Side-chain changes in a minibinder against a Cytophagales DUF1905 domain-containing protein

The binder covers a surface of this Cytophagales DUF1905 domain-containing protein that runs from acidic helices, interspersed with valines, to strands and loops bearing aromatic residues and methionines. The binder is a helical chain of 65 residues.

Target sequence: MLELFNAQVILVKFPGKGGWTYAPVGELPFKPKTHFGVLKVRGRLDEVALDGAHLMPMGKGARFLPVNAALRKKLGKQAGDTVHLQLFAVEEPTAMTVSLDDFVECLADAPAAFHRFEALAPAQQRQWLGWVAAADTEEQQVARVETAVLLLAEGGKVPLG

Starting design: MTREEALKEIRRAQRLSLIFFRRYAADSDEGALRALKERFIEEMRERFDDASRETIEEVLEEYLQ

Computed backbone of the complex, before any changes:
Amino acid sequence: MLELFNAQVILVKFPGKGGWTYAPVGELPFKPKTHFGVLKVRGRLDEVALDGAHLMPMGKGARFLPVNAALRKKLGKQAGDTVHLQLFAVEEPTAMTVSLDDFVECLADAPAAFHRFEALAPAQQRQWLGWVAAADTEEQQVARVETAVLLLAEGGKVPLG
Amino acid sequence: MTREEALKEIRRAQRLSLIFFRRYAADSDEGALRALKERFIEEMRERFDDASRETIEEVLEEYLQ
């Protein structure tokens, strides 16, 4: 299990109303493959285990861990306080699977592409989904779906790469 | 581009991005949701440089209802 972060950090309150708090993590040693740069992690704040935790983008490559009210209550801490944050990577796919239902939803505003795709045999439909799934990142998956919609509307074939 | 044109183009061209947003947003607290929204707006402004922030937020609100 790869350790991503192990340090004392000061909890910070986000500007504005709402009262929510975060732990700054800084830049990661790698670029997440997710479209928005969200990274699933596990670990702890002091002695409190994190359950279902995600690092969120903060701009300029930085990430942060949201520290909600339930966590703050368990910690007995608030913004301005120091916590010991230890984080590990989670072993799961970094990109979401694009399902048939997802792909069909993407055709909702493209009637010509939708009609063409529905008329395809299941094996041909799987070729389109396979091509989208082969993209290395979620951002590339988005671009491939955009291309697929255009090609389907024009009667084109699945690209070879 | 007009507001209506921007809404239509983003919905058509960025549906998978909206699907990913929905999936990440479902498990997000308020702070995480704000960060996701800001990132989505940044991405859309890069692709649709004449779309206003308000128009992009409307796309998200409409999609998530």

All structures and effects on binding described here are computational predictions, not laboratory measurements. Each trial alters the incumbent, the best design so far, and is compared with it. Changed residues belong to the binder, and the partners they contact belong to the target.

1. Arginine 23 to leucine, aspartate 29 to glutamate and arginine 34 to tyrosine are tried together. Arg23 forms a salt bridge with Asp102 and a hydrogen bond to the Thr97 backbone, Asp29 grazes Pro66 and Asn68, and Arg34 contacts Trp20 and the Lys17 backbone. Predicted binding is greatly reduced. No reliable pose emerges, possibly because leucine cannot supply the polar bonds of Arg23.

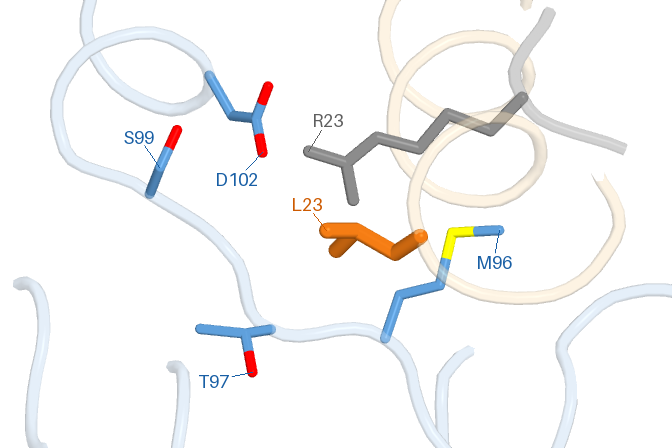
Arginine 23 to leucine, overlaid on the earlier pose near target Thr97 and Asp102, with the old side chain gray, the new orange and target residues blue. The close-ups each come from a single predicted structure, whose polar contacts are dashed; the text goes by what most predictions agree on, which may be fewer bonds.

2. The changes are arginine 22 to glutamate, glutamate 30 to lysine and tyrosine 63 to phenylalanine. Arg22 forms a salt bridge and Tyr63 a hydrogen bond with Glu105, while Glu30 brushes Gly18. The variant scores far below the incumbent. Its placement is uncertain, but Glu105 probably loses these partners and faces a repelling charge.

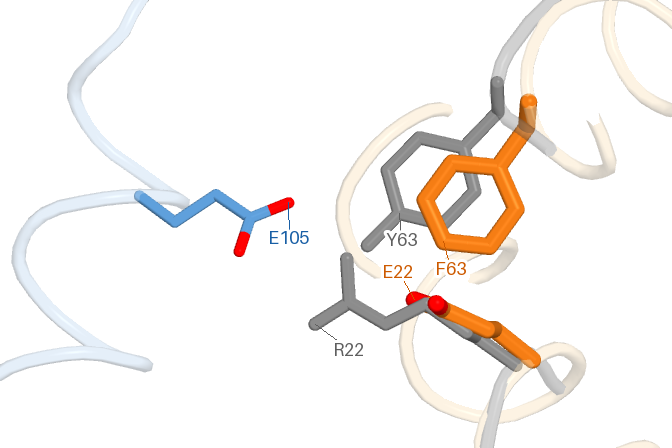
Tyrosine 63 to phenylalanine and arginine 22 to glutamate, overlaid on the earlier pose near target Glu105.

3. This trial combines leucine 16 to phenylalanine, isoleucine 19 to valine and arginine 22 to proline, all in the first helix. Leu16 nestles among Val98, Cys106, Gln141, Val142 and Val145, Ile19 meets Asp102 and Glu105, and Arg22 pairs with Glu105. Predicted affinity is much lower, with no dependable pose. Proline may disrupt the helix, and phenylalanine may crowd the leucine's site.

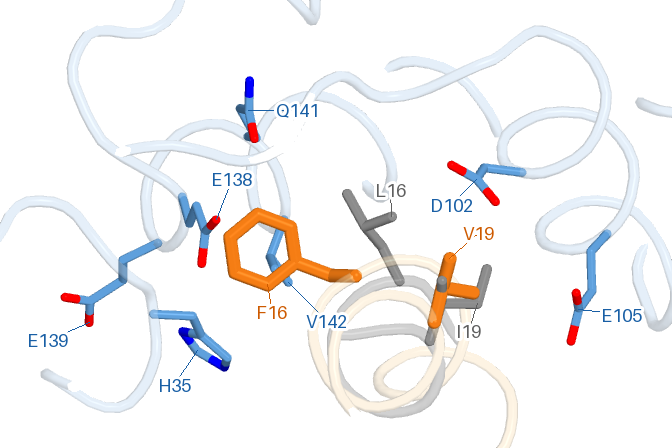
Leucine 16 to phenylalanine and isoleucine 19 to valine, overlaid on the earlier pose near target Asp102, Glu105 and Val142.

4. Phenylalanine 20 to tyrosine accompanies tyrosine 24 to phenylalanine. Phe20 lies against His35, Met96, Val98, Glu138 and Val142, while Tyr24 touches Thr34, Phe36, Val38 and Met96 and hydrogen-bonds to Glu138. The exchange is computed to be strongly unfavorable, and the complex is unresolved. Moving the hydroxyl may both bury a polar group and remove a useful bond.

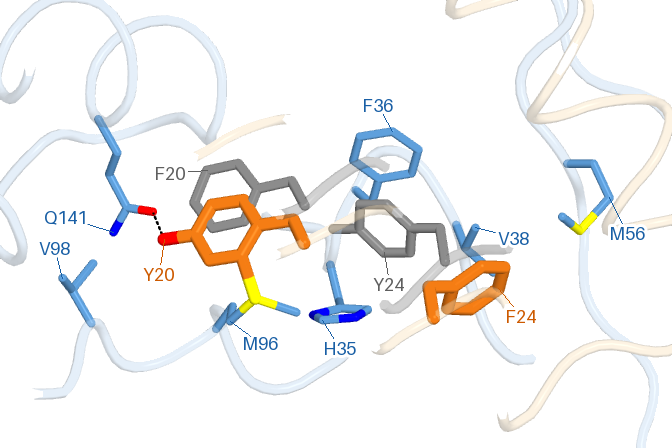
Phenylalanine 20 to tyrosine and tyrosine 24 to phenylalanine, with target His35, Phe36 and Met96.

5. Glutamine 14 to arginine joins phenylalanine 21 to tyrosine and aspartate 29 to proline. Gln14 skims Val142 and Glu146, Phe21 rests on Phe36, and Asp29 lies in a loop near Pro66. By the model, the variant is far less likely to bind. Without a credible pose, contacts cannot explain why.

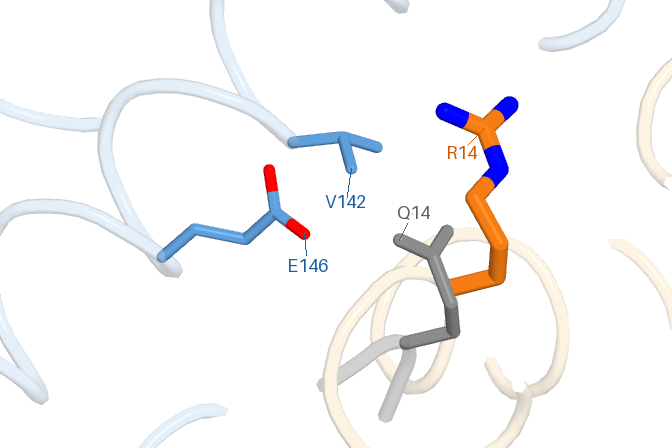
Glutamine 14 to arginine, with target Val142 and Glu146.

6. Leucine 16 to isoleucine, amid the target's valines, is paired with aspartate 29 to glutamine at the interface edge. Predicted binding is reduced, and the pose is uncertain. Since Asp29 makes little contact, a poorer fit of the β-branched isoleucine is the likelier cause.

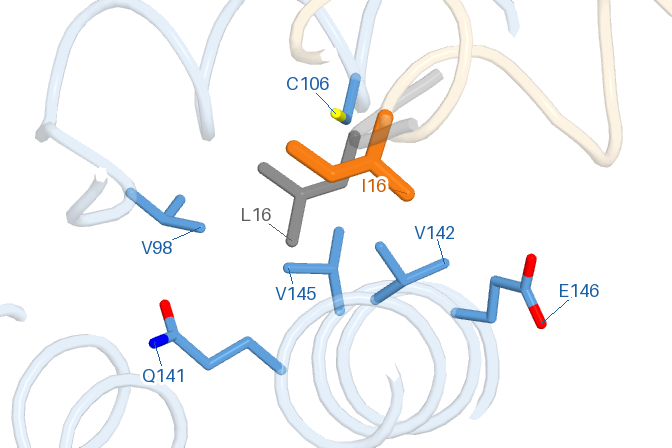
Leucine 16 to isoleucine, with target Val98, Cys106, Val142 and Val145.

7. Phenylalanine 20 to tyrosine returns with arginine 39 to histidine. Phe20 reaches Val98, and Arg39 lies on Phe36 and Pro57. The variant scores below the incumbent. His39 keeps those partners, Tyr20 trades Val98 for a hydrogen bond to Gln141, and binder Arg23 loses its bond to Thr97. The new bond may not repay the cost of burying a hydroxyl.

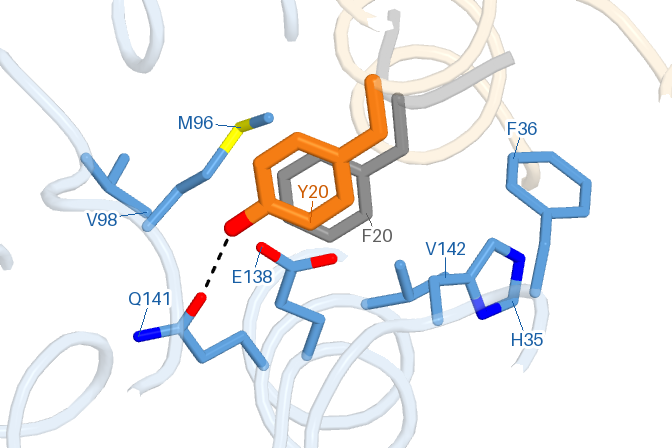
Phenylalanine 20 to tyrosine, with target Val98 and Gln141.

8. The changes are glutamine 14 to lysine, on the fringe of Val142 and Glu146, and phenylalanine 21 to tryptophan, against Phe36. Predicted affinity is far lower. No trustworthy pose results, though the larger ring may fit poorly beside Phe36.

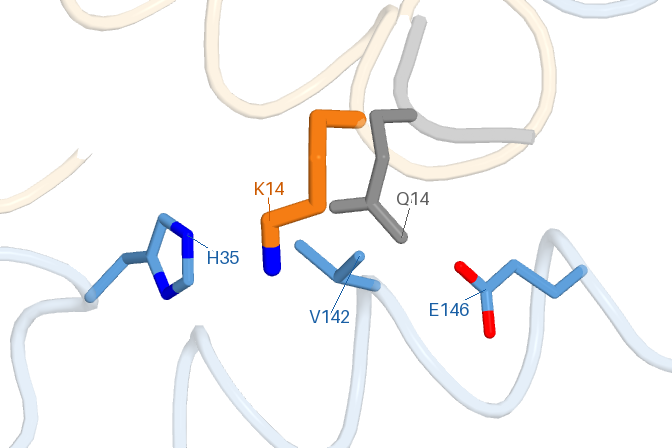
Glutamine 14 to lysine, overlaid on the earlier pose near target Val142 and Glu146.

9. Arginine 12 to asparagine comes with tyrosine 24 to phenylalanine. Arg12 leans on Asp109, and Tyr24 hydrogen-bonds to Glu138. Predicted binding is sharply reduced, leaving no settled pose. Both changes plausibly weaken contact with target carboxylates.

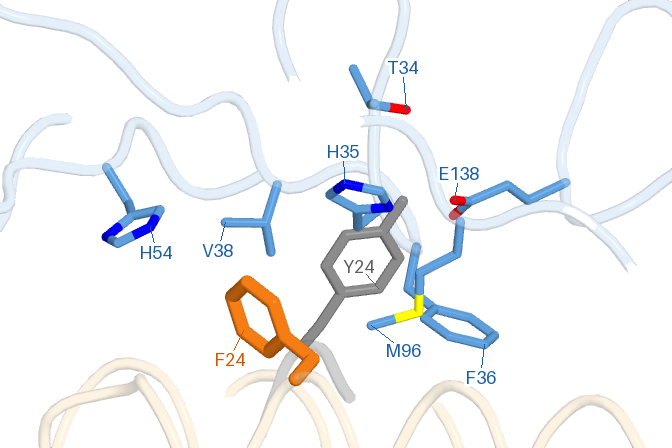
Tyrosine 24 to phenylalanine, with target Phe36 and Glu138.

10. This trial makes the changes arginine 11 to tryptophan, phenylalanine 21 to methionine and arginine 34 to lysine. Arg11 grazes Asp109, Phe21 meets Phe36, and Arg34 contacts Trp20 and Lys17. The variant scores far below the incumbent and cannot be placed reliably. Lost aromatic packing on Phe36 is one possible cause.

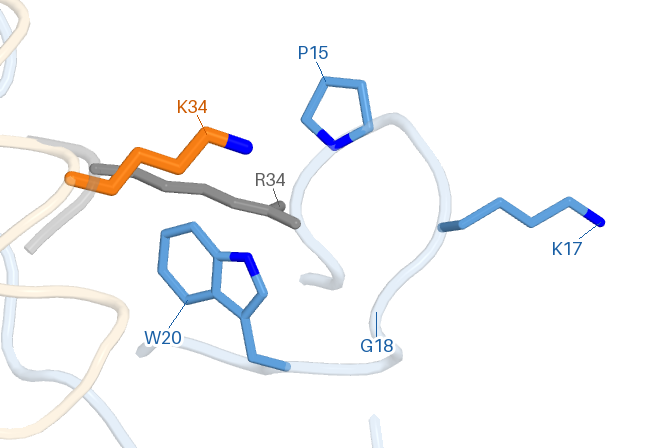
Arginine 34 to lysine, overlaid on the earlier pose near target Lys17 and Trp20.

11. Arginine 15 to asparagine, leucine 16 to glutamate and tyrosine 63 to histidine are combined. Arg15 forms a salt bridge with Asp109, Leu16 sits among valines, and Tyr63 bonds to Glu105. The set is computed to be highly unfavorable, with no convincing pose. A carboxylate probably suits neither the nonpolar site nor its acidic surroundings.

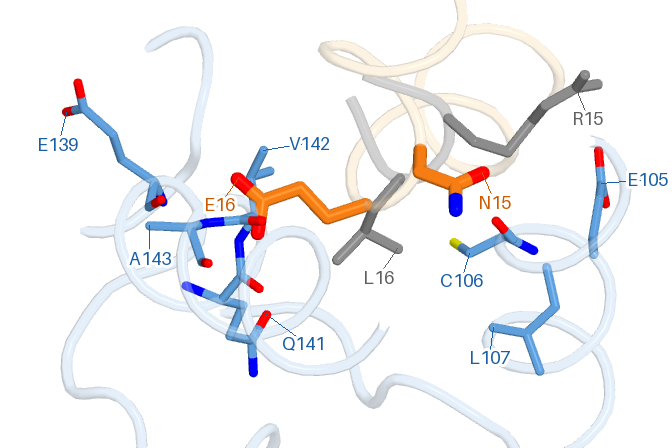
Leucine 16 to glutamate and arginine 15 to asparagine, overlaid on the earlier pose near target Glu105, Cys106 and Val142.

12. Serine 28 to phenylalanine is paired with glycine 31 to phenylalanine. Ser28, in the loop, scarcely reaches Met56, and Gly31, in the second helix, brushes Trp20 and Phe64. Predicted binding is improved, and the variant becomes the incumbent. Phe28 covers Val38, His54 and Met56, while Phe31 settles among Phe14, Trp20, Tyr22, Phe64 and Pro66. Burying this largely nonpolar surface appears to outweigh the contacts lost between binder Phe20 and Val98 and between binder Arg34 and Lys17.

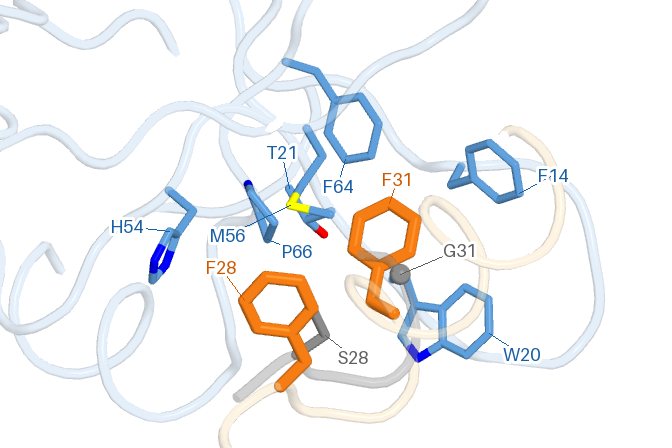
Glycine 31 and serine 28 to phenylalanine, with target Trp20, His54, Met56 and Phe64.

13. Phenylalanine 20 to tyrosine is tried with tyrosine 24 to asparagine. Phe20 now touches His35, Met96, Glu138 and Val142, and Tyr24 touches Thr34, Phe36 and Glu138. Predicted affinity is lower. Tyr20 bonds to Gln141 but leaves Met96, and Asn24 only grazes Phe36 and Val38, apparently too short to replace the ring.

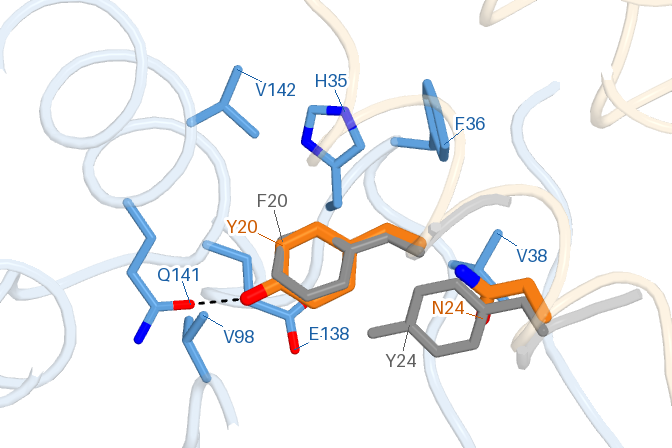
Phenylalanine 20 to tyrosine and tyrosine 24 to asparagine, with target Phe36, Glu138 and Gln141.

14. The changes are phenylalanine 21 to tryptophan, tyrosine 24 to serine and phenylalanine 31 to isoleucine. Phe21 and Tyr24 share Phe36, and Phe31 occupies the aromatic patch around Trp20. The model finds binding much less likely. Trp21 retains Phe36, but Ser24 has no lasting contact, and Ile31 reaches only Trp20, Pro66 and Asn68. New hydrogen bonds elsewhere seem not to offset the lost ring packing.

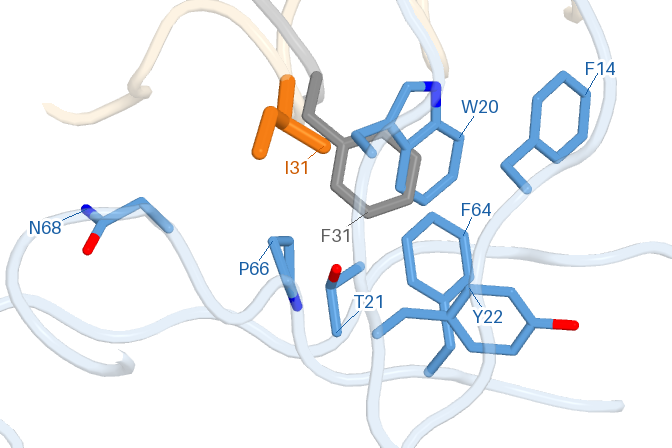
Phenylalanine 31 to isoleucine, with target Phe14, Trp20, Phe64 and Pro66.

15. Tyrosine 24 to arginine joins phenylalanine 28 to serine and phenylalanine 40 to arginine. Tyr24 and Phe40 contact Phe36, and Phe28 covers Val38, His54 and Met56. The variant scores far below the incumbent. Arg24 touches Met96 and forms a salt bridge with Glu138, whereas Ser28 and Arg40 disengage. Charge pairing is probably a poor substitute for these rings.

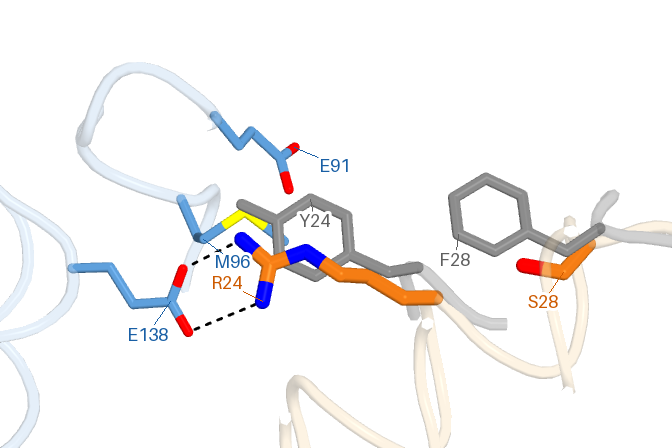
Tyrosine 24 to arginine and phenylalanine 28 to serine, with the old binder overlaid on the new pose near target Met96 and Glu138.

16. Alanine 13 to methionine accompanies arginine 47 to lysine. Ala13 hardly reaches Glu146, with which Arg47 forms a salt bridge. Predicted affinity is higher, and both changes are kept. Met13 extends over Glu146, Val149 and Leu150, Lys47 preserves the bridge, and binder Arg11 and Arg12 gain contact with Asp109 and Ala110, respectively. Added nonpolar packing is a likely reason, though neither change is tested alone.

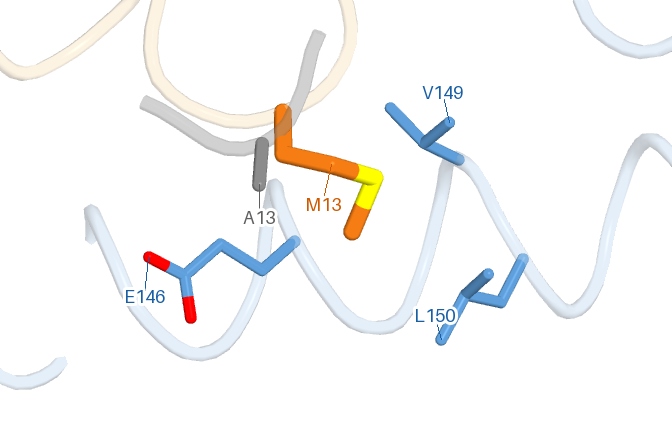
Alanine 13 to methionine, with target Glu146, Val149 and Leu150.

17. Lysine 8 to arginine, arginine 34 to methionine and glutamate 43 to tyrosine are combined. Lys8 has no stable partner, Arg34 lies on Phe14 and Trp20, and Glu43 hydrogen-bonds to His35. The set is computed to be favorable and is retained. Arg8 remains free, Met34 keeps the aromatic partners, and Tyr43 rests against His35 and Glu139 without the hydrogen bond. Removing a negative charge near Glu139 may help, as may an uncharged side chain beside the rings.

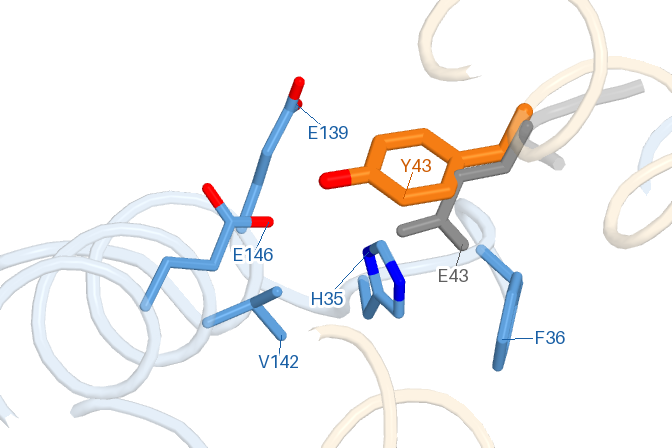
Glutamate 43 to tyrosine, with target His35 and Glu139.

The best design carries the changes from trials 12, 16 and 17. It scores far above the starting design, and its interface is predicted with confidence.

Final design: MTREEALREIRRMQRLSLIFFRRYAADFDEFALMALKERFIEYMREKFDDASRETIEEVLEEYLQ

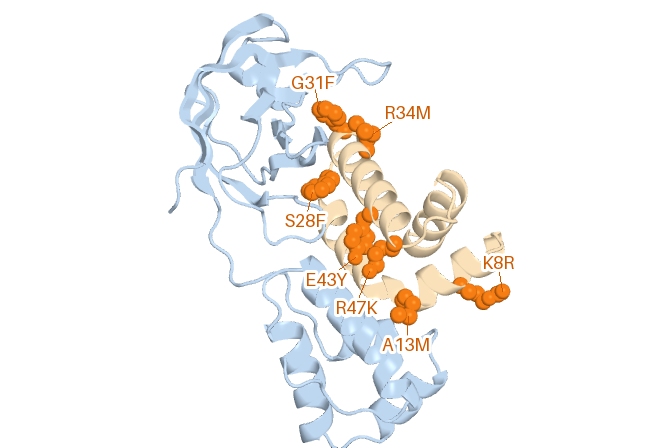
The final complex, with the target pale blue, the binder pale orange and side chains that differ from the start as orange spheres.

The predictions favor a first helix that sets Leu16 and Phe20 against the target's valines, with Met13 reaching Val149 and Leu150 and Tyr24 offering both a ring and a hydroxyl for Glu138. Around this core, they favor positive side chains at binder positions 15, 22, 23 and 47, facing target Asp109, Glu105, Asp102 and Glu146. On the target's strands and loops, they favor aromatic residues at binder positions 21, 28, 31, 40 and 43, with methionine accepted at 34. Disfavored variants include those that reshape or charge position 16, add a hydroxyl at 20, replace Tyr24, remove interface rings or give up the salt bridges. Because every trial combines changes, each single-position preference remains an inference.